# Nanobody variants against a MazG-type NTP pyrophosphohydrolase domain

The target is an NTP pyrophosphohydrolase MazG putative catalytic core domain-containing protein, and the binder is a nanobody. Residues are numbered sequentially along each chain.

Target sequence: MKLDITALQKEVYANKVAHHFNTTDTNFELLLMHGEMTELFHAILNKDQTNVQEEMADVAIYLLGLAEIMHVDLGQAIVDKLAIDEQRVYTADGRKHLKGQE

Starting nanobody: QVQLVESGGGLVQAGGSLRLSCAASGRTFDIGLVGWFRQAQGKEREFVATILWRGDMAYYTNSVKGRFTISRDDATNTVYLQMNSLKPEDTAIYYCAARDRSNRRGVGDIDGYNYWGQGTQVTVSS

Co-folded model of the target and the binder:
């Protein structure tokens, strides 16, 4: 199945509205996302693969919701960042340069 | 289920300090947040502060920022509310509250909290 990140973040937001979840307090959403990242960390340490999958999904869902609340097109942001990172060149001294701007 | 027991309330002069404790017991694995609400006489119960059950991130209502600090002791499953620079308007019954990790309602939404203590009185004299 091909997923549309832009559509997913709108679906996450619509679900928040439908269930009277938080749609306005971005600091609280970030706190909740940190909570799920902590649970993901423990799931990995405990080698609990089912819980790892669920916690990864929770973290992603919080990020998608936050993106919509903050008016970020996350899918486009990811595509743009990957294109930039693909063009990066590292010199022998460890410095970063964009490909073609050396 | 989860049981919450508050302690540490009392009478204190304005400008003083008090530390509340909330001991959690029972099936705490699914708890996401533990924190505090307060209810002044004749008023609605309102959010004060909360902290991740597993983690150090905390969240405060604006009127207590810089004066109150919430913290957690993993060894004793206890959440603390250190209240400094107390004002008469901080007078209330303080309730410990906890909610499941799966809950995504707003921080002040009472319907999002599954477990409540019986409350401890804080009185701040002028």
């Amino acid at each position: 199945m091909k997923l549309d990140i832009t559509a997913l973040q709108k679906e996450v937001y619509a679900n928040k509205v439908a269930h009277h979840f938080n749609t306005t307090d971005t600091n609280f959403e970030l706190l909740l996302m940190h909570g799920e990242m902590t649970e993901l960390f423990h799931a990995i340490l405990n080698k609990d693969q089912t819980n790892v999958q669920e916690e990864m999904a929770d973290v992603a869902i919080y990020l998608l919701g936050l993106a919509e609340i903050m008016h970020v097109d996350l899918g486009q942001a990811i595509v743009d960042k990957l294109a930039i990172d693909e063009q990066r060149v590292y010199t022998a001294d460890g410095r970063k340069h964009l490909k073609g701007q050396e | 289920q989860v049981q919450l027991v508050e302690s540490g309330g009392g009478l204190v002069q304005a400008g003083g300090s008090l530390r509340l404790s909330c001991a959690a017991s029972g099936r705490t694995f699914d708890i996401g947040l533990v924190g505090w609400f307060r209810q002044a006489q004749g008023k609605e119960r309102e959010f004060v502060a909360t902290i991740l059950w597993r983690g150090d991130m905390a969240y405060y209502t604006n009127s207590v920022k810089g004066r109150f600090t919430i913290s957690r002791d993993d060894a004793t499953n206890t959440v603390y509310l250190q209240m400094n620079s107390l004002k008469p308007e901080d007078t209330a019954i303080y309730y410990c509250a906890a909610r499941d990790r799966s809950n995504r309602r707003g921080v002040g939404d009472i319907d999002g909290y599954n477990y409540w203590g019986q409350g401890t009185q804080v009185t701040v004299s002028s």

Both the structures and the binding outcomes on this page are computed, the outcomes from interface scores on predicted structures; nothing here is measured.

1. The first mutant carries R54→Y in CDR2 and is compared with the starting design, which serves as the reference. It falls far behind in the prediction. In the reference, R54 forms a salt bridge with the target's E39, a hydrogen bond to its H42, and packs against both. The model cannot place the tyrosine mutant reliably, so its new contacts are unknown. A likely reason is charge: tyrosine is neutral and cannot pair with E39 as arginine does.

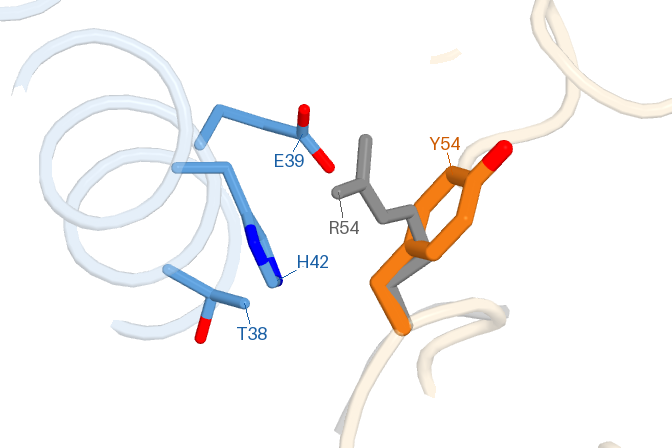
Close-up of R54→Y laid onto the earlier design's pose, with the old side chain gray, the new one orange and the target's T38, E39 and H42 blue. Dashes in these pictures mark polar contacts in a single prediction; the text counts only contacts that most of the models share.

2. R99→V + R104→Q changes two CDR3 residues, and this mutant strongly underperforms the reference in silico. R99 packs on the target's F28. R104 packs on F21 and Y62, pairs with the acidic D58, and hydrogen-bonds through its backbone to the backbone of N22. No dependable pose comes back for the mutant. Both substitutions remove a positive charge, which may contribute, but the pair cannot be separated here.

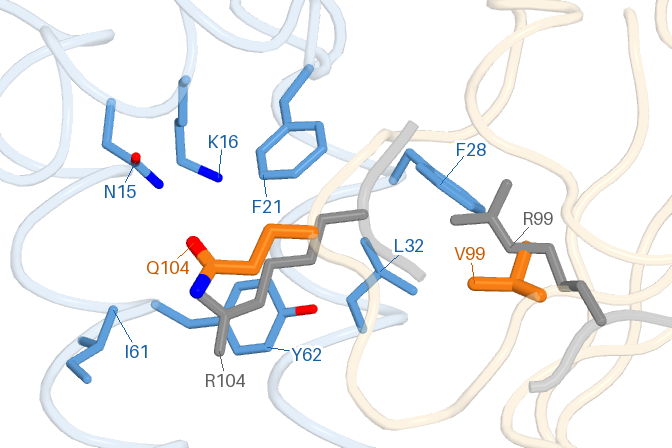
Close-up of R99→V and R104→Q near the target's K16, F21, F28 and Y62.

3. V107→W, also in CDR3, is expected to reduce affinity greatly. The reference valine packs on the target's F28, and the position of the tryptophan is left uncertain by the model. Tryptophan is aromatic and could in principle suit a phenylalanine, but it is far larger than valine. Its bulk is the more probable problem.

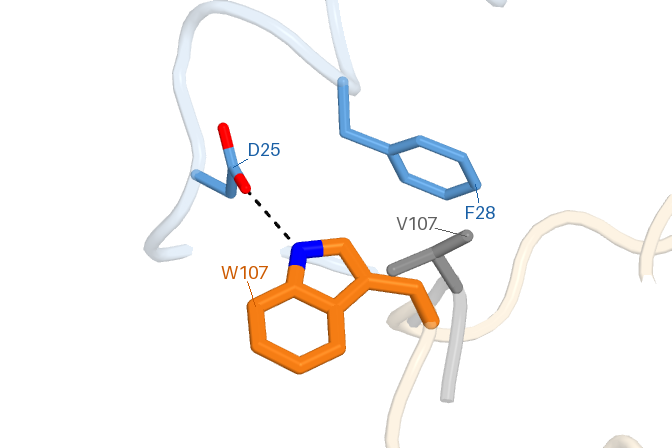
Close-up of V107→W with the target's D25 and F28.

4. L33→I + R101→Y pairs a CDR1 substitution with a CDR3 one, and the mutant comes out behind the reference. L33 packs on the target's F28 and L32, while R101 forms salt bridges with E36 and E55 and packs on E39. The mutant's pose is too uncertain to show what replaces these contacts. Isoleucine is still greasy and similar in size, so the lost arginine charge beside three glutamates is the likelier cause, though this mutant does not isolate it.

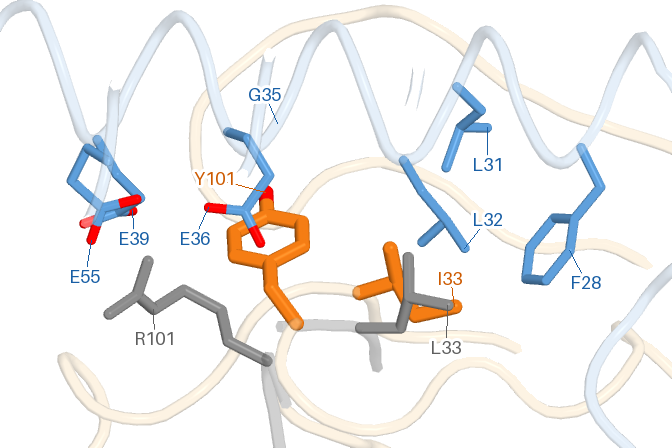
Close-up of L33→I and R101→Y near the target's F28, L32, E36, E39 and E55.

5. L52→K + R104→H joins CDR2 and CDR3 changes, and its predicted affinity drops far below the reference's. L52 packs on the target's L31, H34 and G35; R104 has the contacts described in paragraph 2. Neither new side chain can be placed with confidence. Lysine probably fits poorly beside L31, since it puts a charge where a greasy side chain was, but the histidine may share the blame.

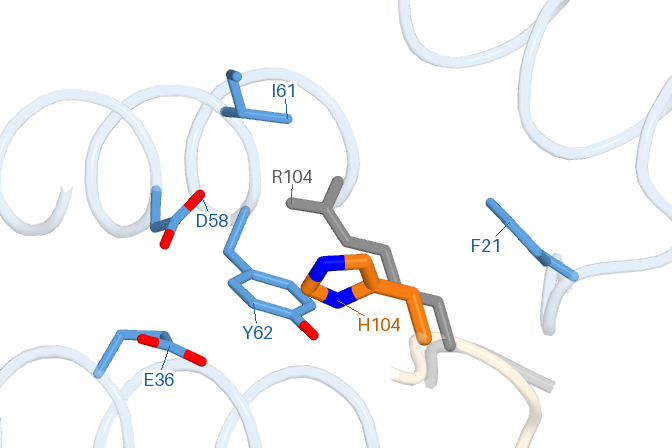
Close-up of R104→H laid onto the earlier design's pose, with the target's F21, D58 and Y62.

6. R54→K + R105→M leaves the mutant far behind in the prediction. R54 holds the target's E39 and H42, whereas R105, in CDR3, makes only marginal contact with residues from H19 to N22 and with F28. The modelled interface is again unreliable. Lysine keeps the positive charge, so charge alone may not be enough at position 54, but the accompanying methionine keeps this open.

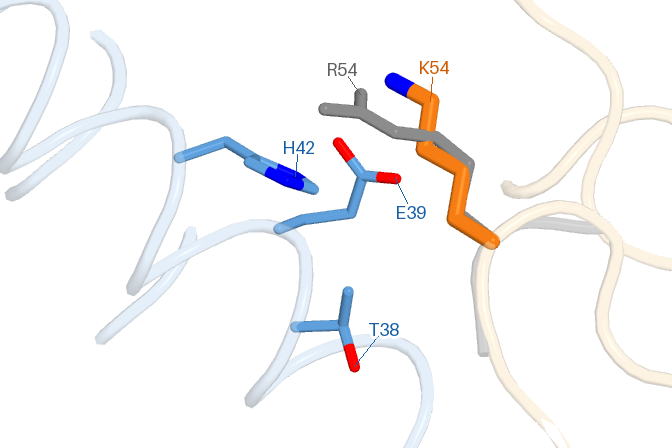
Close-up of R54→K with the target's T38, E39 and H42.

7. R54→S + R104→Y also underperforms in silico by a wide margin. It replaces the arginine facing the target's E39 and H42 and the one beside F21, Y62 and D58, and the mutant has no trustworthy pose. Serine is short and neutral, which plausibly forfeits the pairing with E39. What tyrosine does at position 104 cannot be told from this pair.

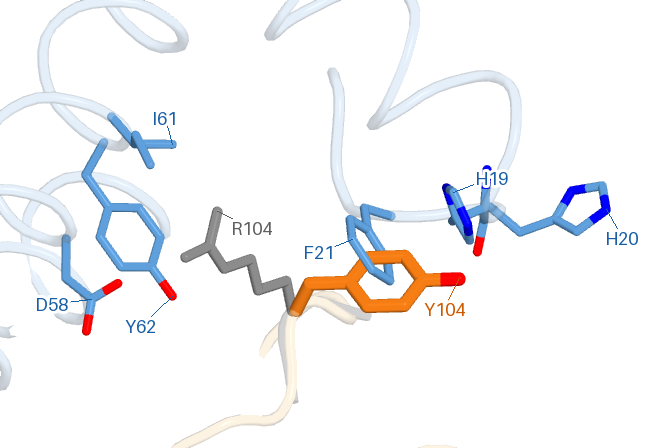
Close-up of R104→Y laid onto the earlier design's pose, with the target's F21, D58 and Y62.

8. N103→Q + V107→A, both in CDR3, outperforms the reference in silico and becomes the new reference. Residue 103 sits at the edge of the interface: asparagine lightly touches the target's Y62, and glutamine lightly touches F21 and Y62. Alanine at 107 still packs on F28, and R104 gains a hydrogen bond to Y62. The smaller side chain may ease the fit against F28, but the two substitutions arrive together and neither can claim the gain.

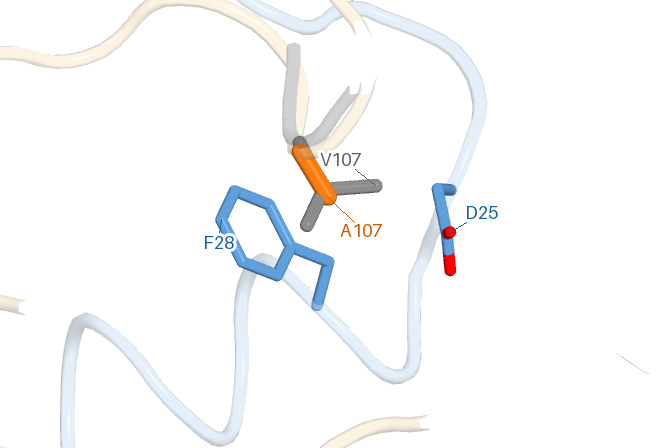
Close-up of V107→A with the target's D25 and F28.

9. R54→I + R105→S is predicted to weaken binding severely, so the reference stands. Its R54 packs on the target's E39 and H42 and forms a salt bridge with E39, while R105 packs on H20. The mutant cannot be positioned confidently. Isoleucine has neither charge nor polarity to offer E39, a plausible reason for the drop, though the loss of R105 may add to it.

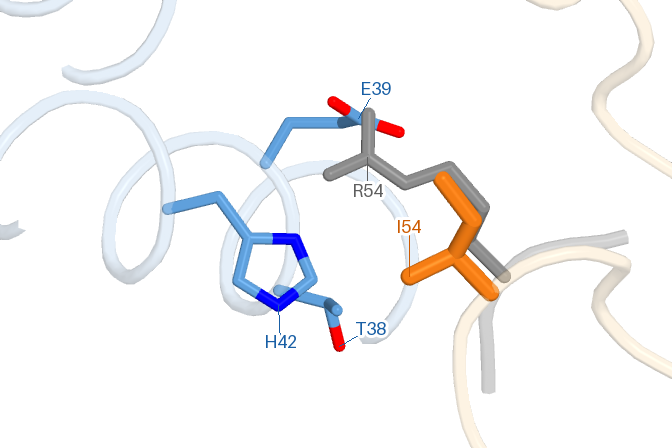
Close-up of R54→I with the target's T38, E39 and H42.

10. R104→Q, now tested alone, is expected to enhance affinity, and the mutant becomes the reference. The substitution gives up the salt bridge with the target's D58 and the hydrogen bond to Y62. It keeps the packing on F21 and Y62 and the backbone bond with N22, and adds a hydrogen bond to K16. A neutral polar side chain probably sits more easily near the positive K16 than arginine does. The same glutamine was part of the failed pair in paragraph 2, alongside R99→V and in a different CDR3 background.

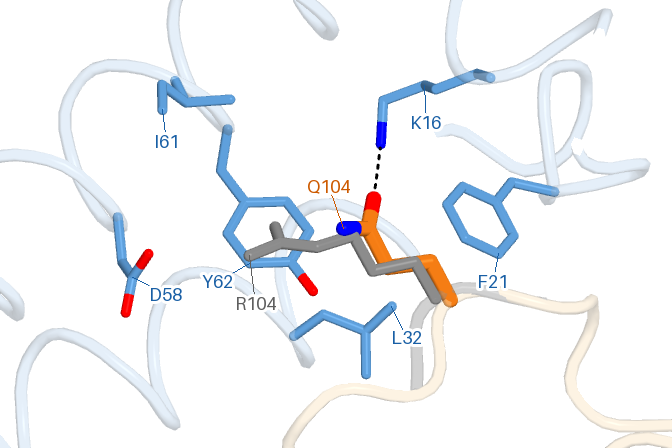
Close-up of R104→Q with the target's K16, F21, D58 and Y62.

11. Q104→R + A107→G puts arginine back and trims position 107 further; the mutant lands far behind the reference. Arginine regains the salt bridge with the target's D58 but loses the hydrogen bond to K16 and the backbone bond with N22. Glycine only grazes N22 and F28, where alanine packed on F28. Having no side chain, glycine probably offers F28 too little surface, although the return of arginine may also contribute.

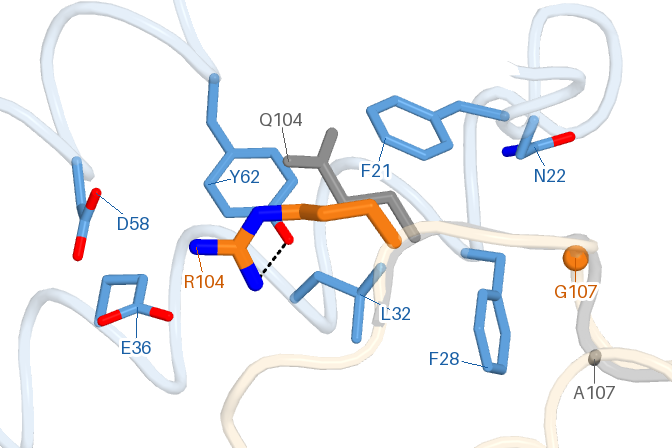
Close-up of Q104→R and A107→G near the target's F21, N22, F28, D58 and Y62.

12. M57→F + Q104→R combines a CDR2 substitution with the same return to arginine, and it comes out behind in the prediction. F57 packs on the target's L31 and H34 just as M57 does. R104 recovers D58 and keeps N22, but the hydrogen bond to K16 disappears. Since the contacts at 57 are unchanged, the loss more likely comes from position 104, in line with paragraph 10.

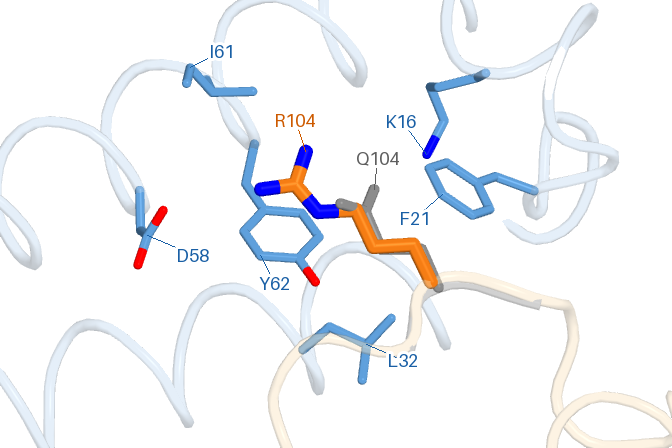
Close-up of Q104→R with the target's K16, F21, D58 and Y62.

13. M57→S performs about level with the reference in silico, and the reference is kept. Methionine's packing on the target's L31 and H34 gives way to a hydrogen bond between S57 and H34. The polar contact may roughly offset the lost greasy one.

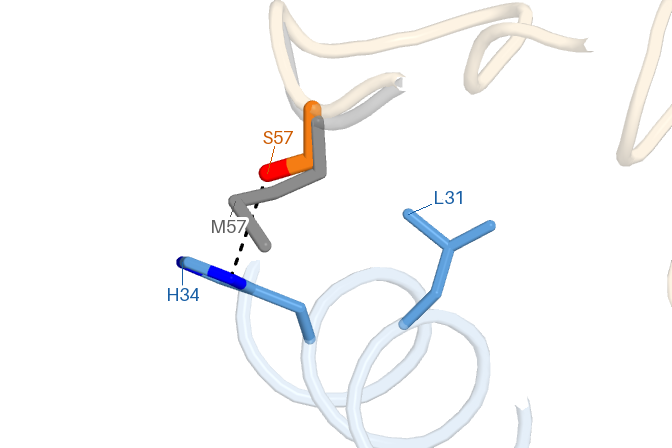
Close-up of M57→S with the target's L31 and H34.

14. L52→Y + G106→D, in CDR2 and CDR3, is predicted to bind far more weakly than the reference. Y52 gains hydrogen bonds to the target's E39 and to the backbone of G35, and packs on G35, T38 and E39, but no longer on L31. D106 comes close to the target's D25, and R99 loses its packing on F28. Repulsion between the two aspartates is a reasonable suspect, yet the tyrosine cannot be cleared.

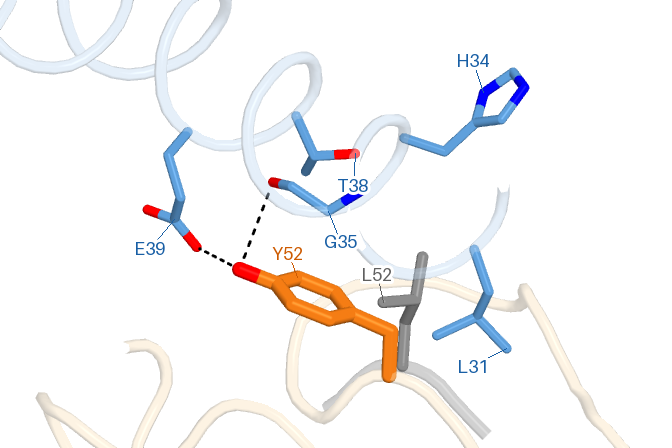
Close-up of L52→Y with the target's L31, H34, G35, T38 and E39.

15. D30→N + Y113→W changes one residue in CDR1 and one in CDR3. The mutant comes out ahead and becomes the reference. Neither position has a steady contact with the target before or after. The binder's L33 does gain packing on the target's L31 and L32, but the contacts do not show how these substitutions would cause that, so the gain remains unexplained.

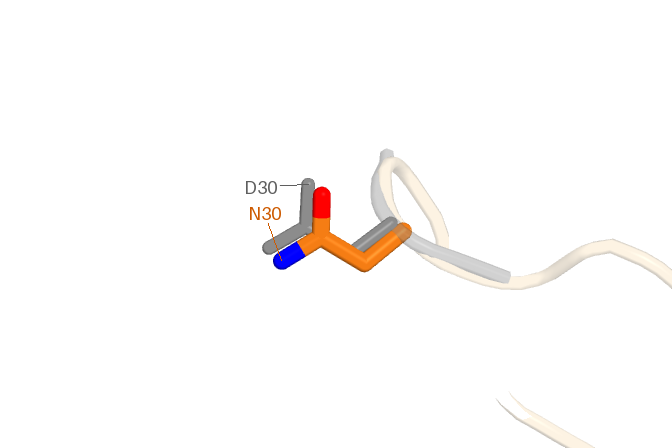
Close-up of D30→N, with no target residue close enough to be drawn.

16. L52→F + A58→M, both in CDR2, is expected to reduce affinity. F52 still packs on the target's L31 and G35 but loses H34, and M58 touches L31 as faintly as A58 did. Elsewhere, R54 loses its contacts with E39, and L33 its packing on L32. The added bulk may disturb the neighboring contacts, but either substitution could be responsible.

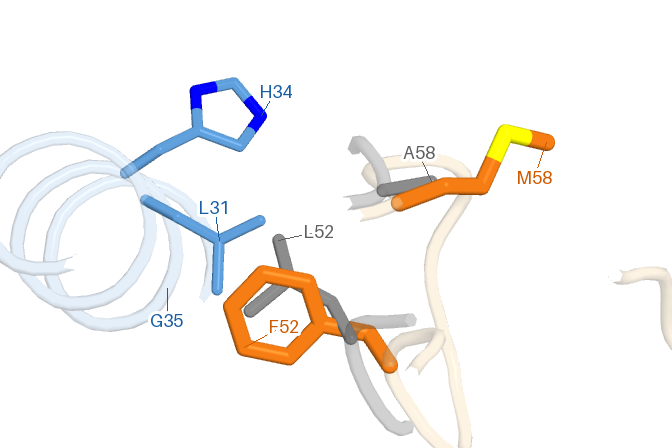
Close-up of L52→F and A58→M with the target's L31, H34 and G35.

The best design is therefore the mutant from paragraph 15, which carries D30→N, N103→Q, R104→Q, V107→A and Y113→W. It is predicted to bind far better than the starting design, with moderate confidence in its modelled interface.

Final nanobody: QVQLVESGGGLVQAGGSLRLSCAASGRTFNIGLVGWFRQAQGKEREFVATILWRGDMAYYTNSVKGRFTISRDDATNTVYLQMNSLKPEDTAIYYCAARDRSQQRGAGDIDGWNYWGQGTQVTVSS

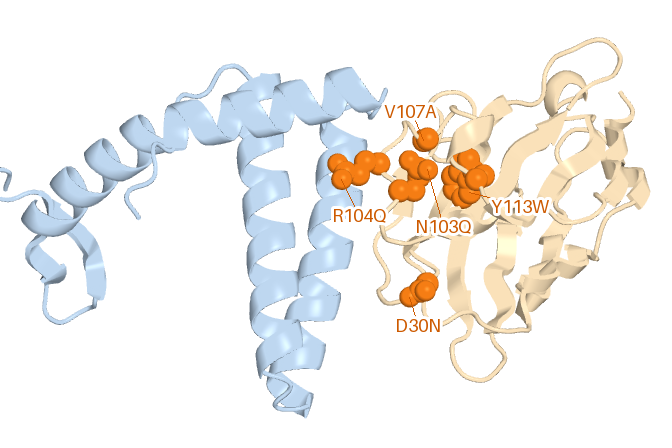
The whole final complex, with the target pale blue, the binder pale orange and the side chains that differ from the start as orange spheres.

**What this target wants from a binder**

The predictions favor a greasy center flanked by well-placed charge. Position 52 favors leucine against the target's L31, H34 and G35; lysine, tyrosine and phenylalanine all appear in weaker mutants, each with a partner. L33 supports the same greasy patch. Position 54 favors arginine for E39 and H42: tyrosine fails alone, and lysine, serine and isoleucine fail in pairs. R101, facing E36, E39 and E55, is also best kept, though its one test was paired.

At 104, glutamine near K16 is favored over arginine in the improved background. At 107, a small side chain suits F28: tryptophan is strongly disfavored, and glycine looks too small, with less certainty. Position 57 tolerates serine as well as methionine. Avoid adding negative charge near D25, a caution resting on one paired mutant. The benefit of N30 and W113 is worth keeping, but not worth generalizing.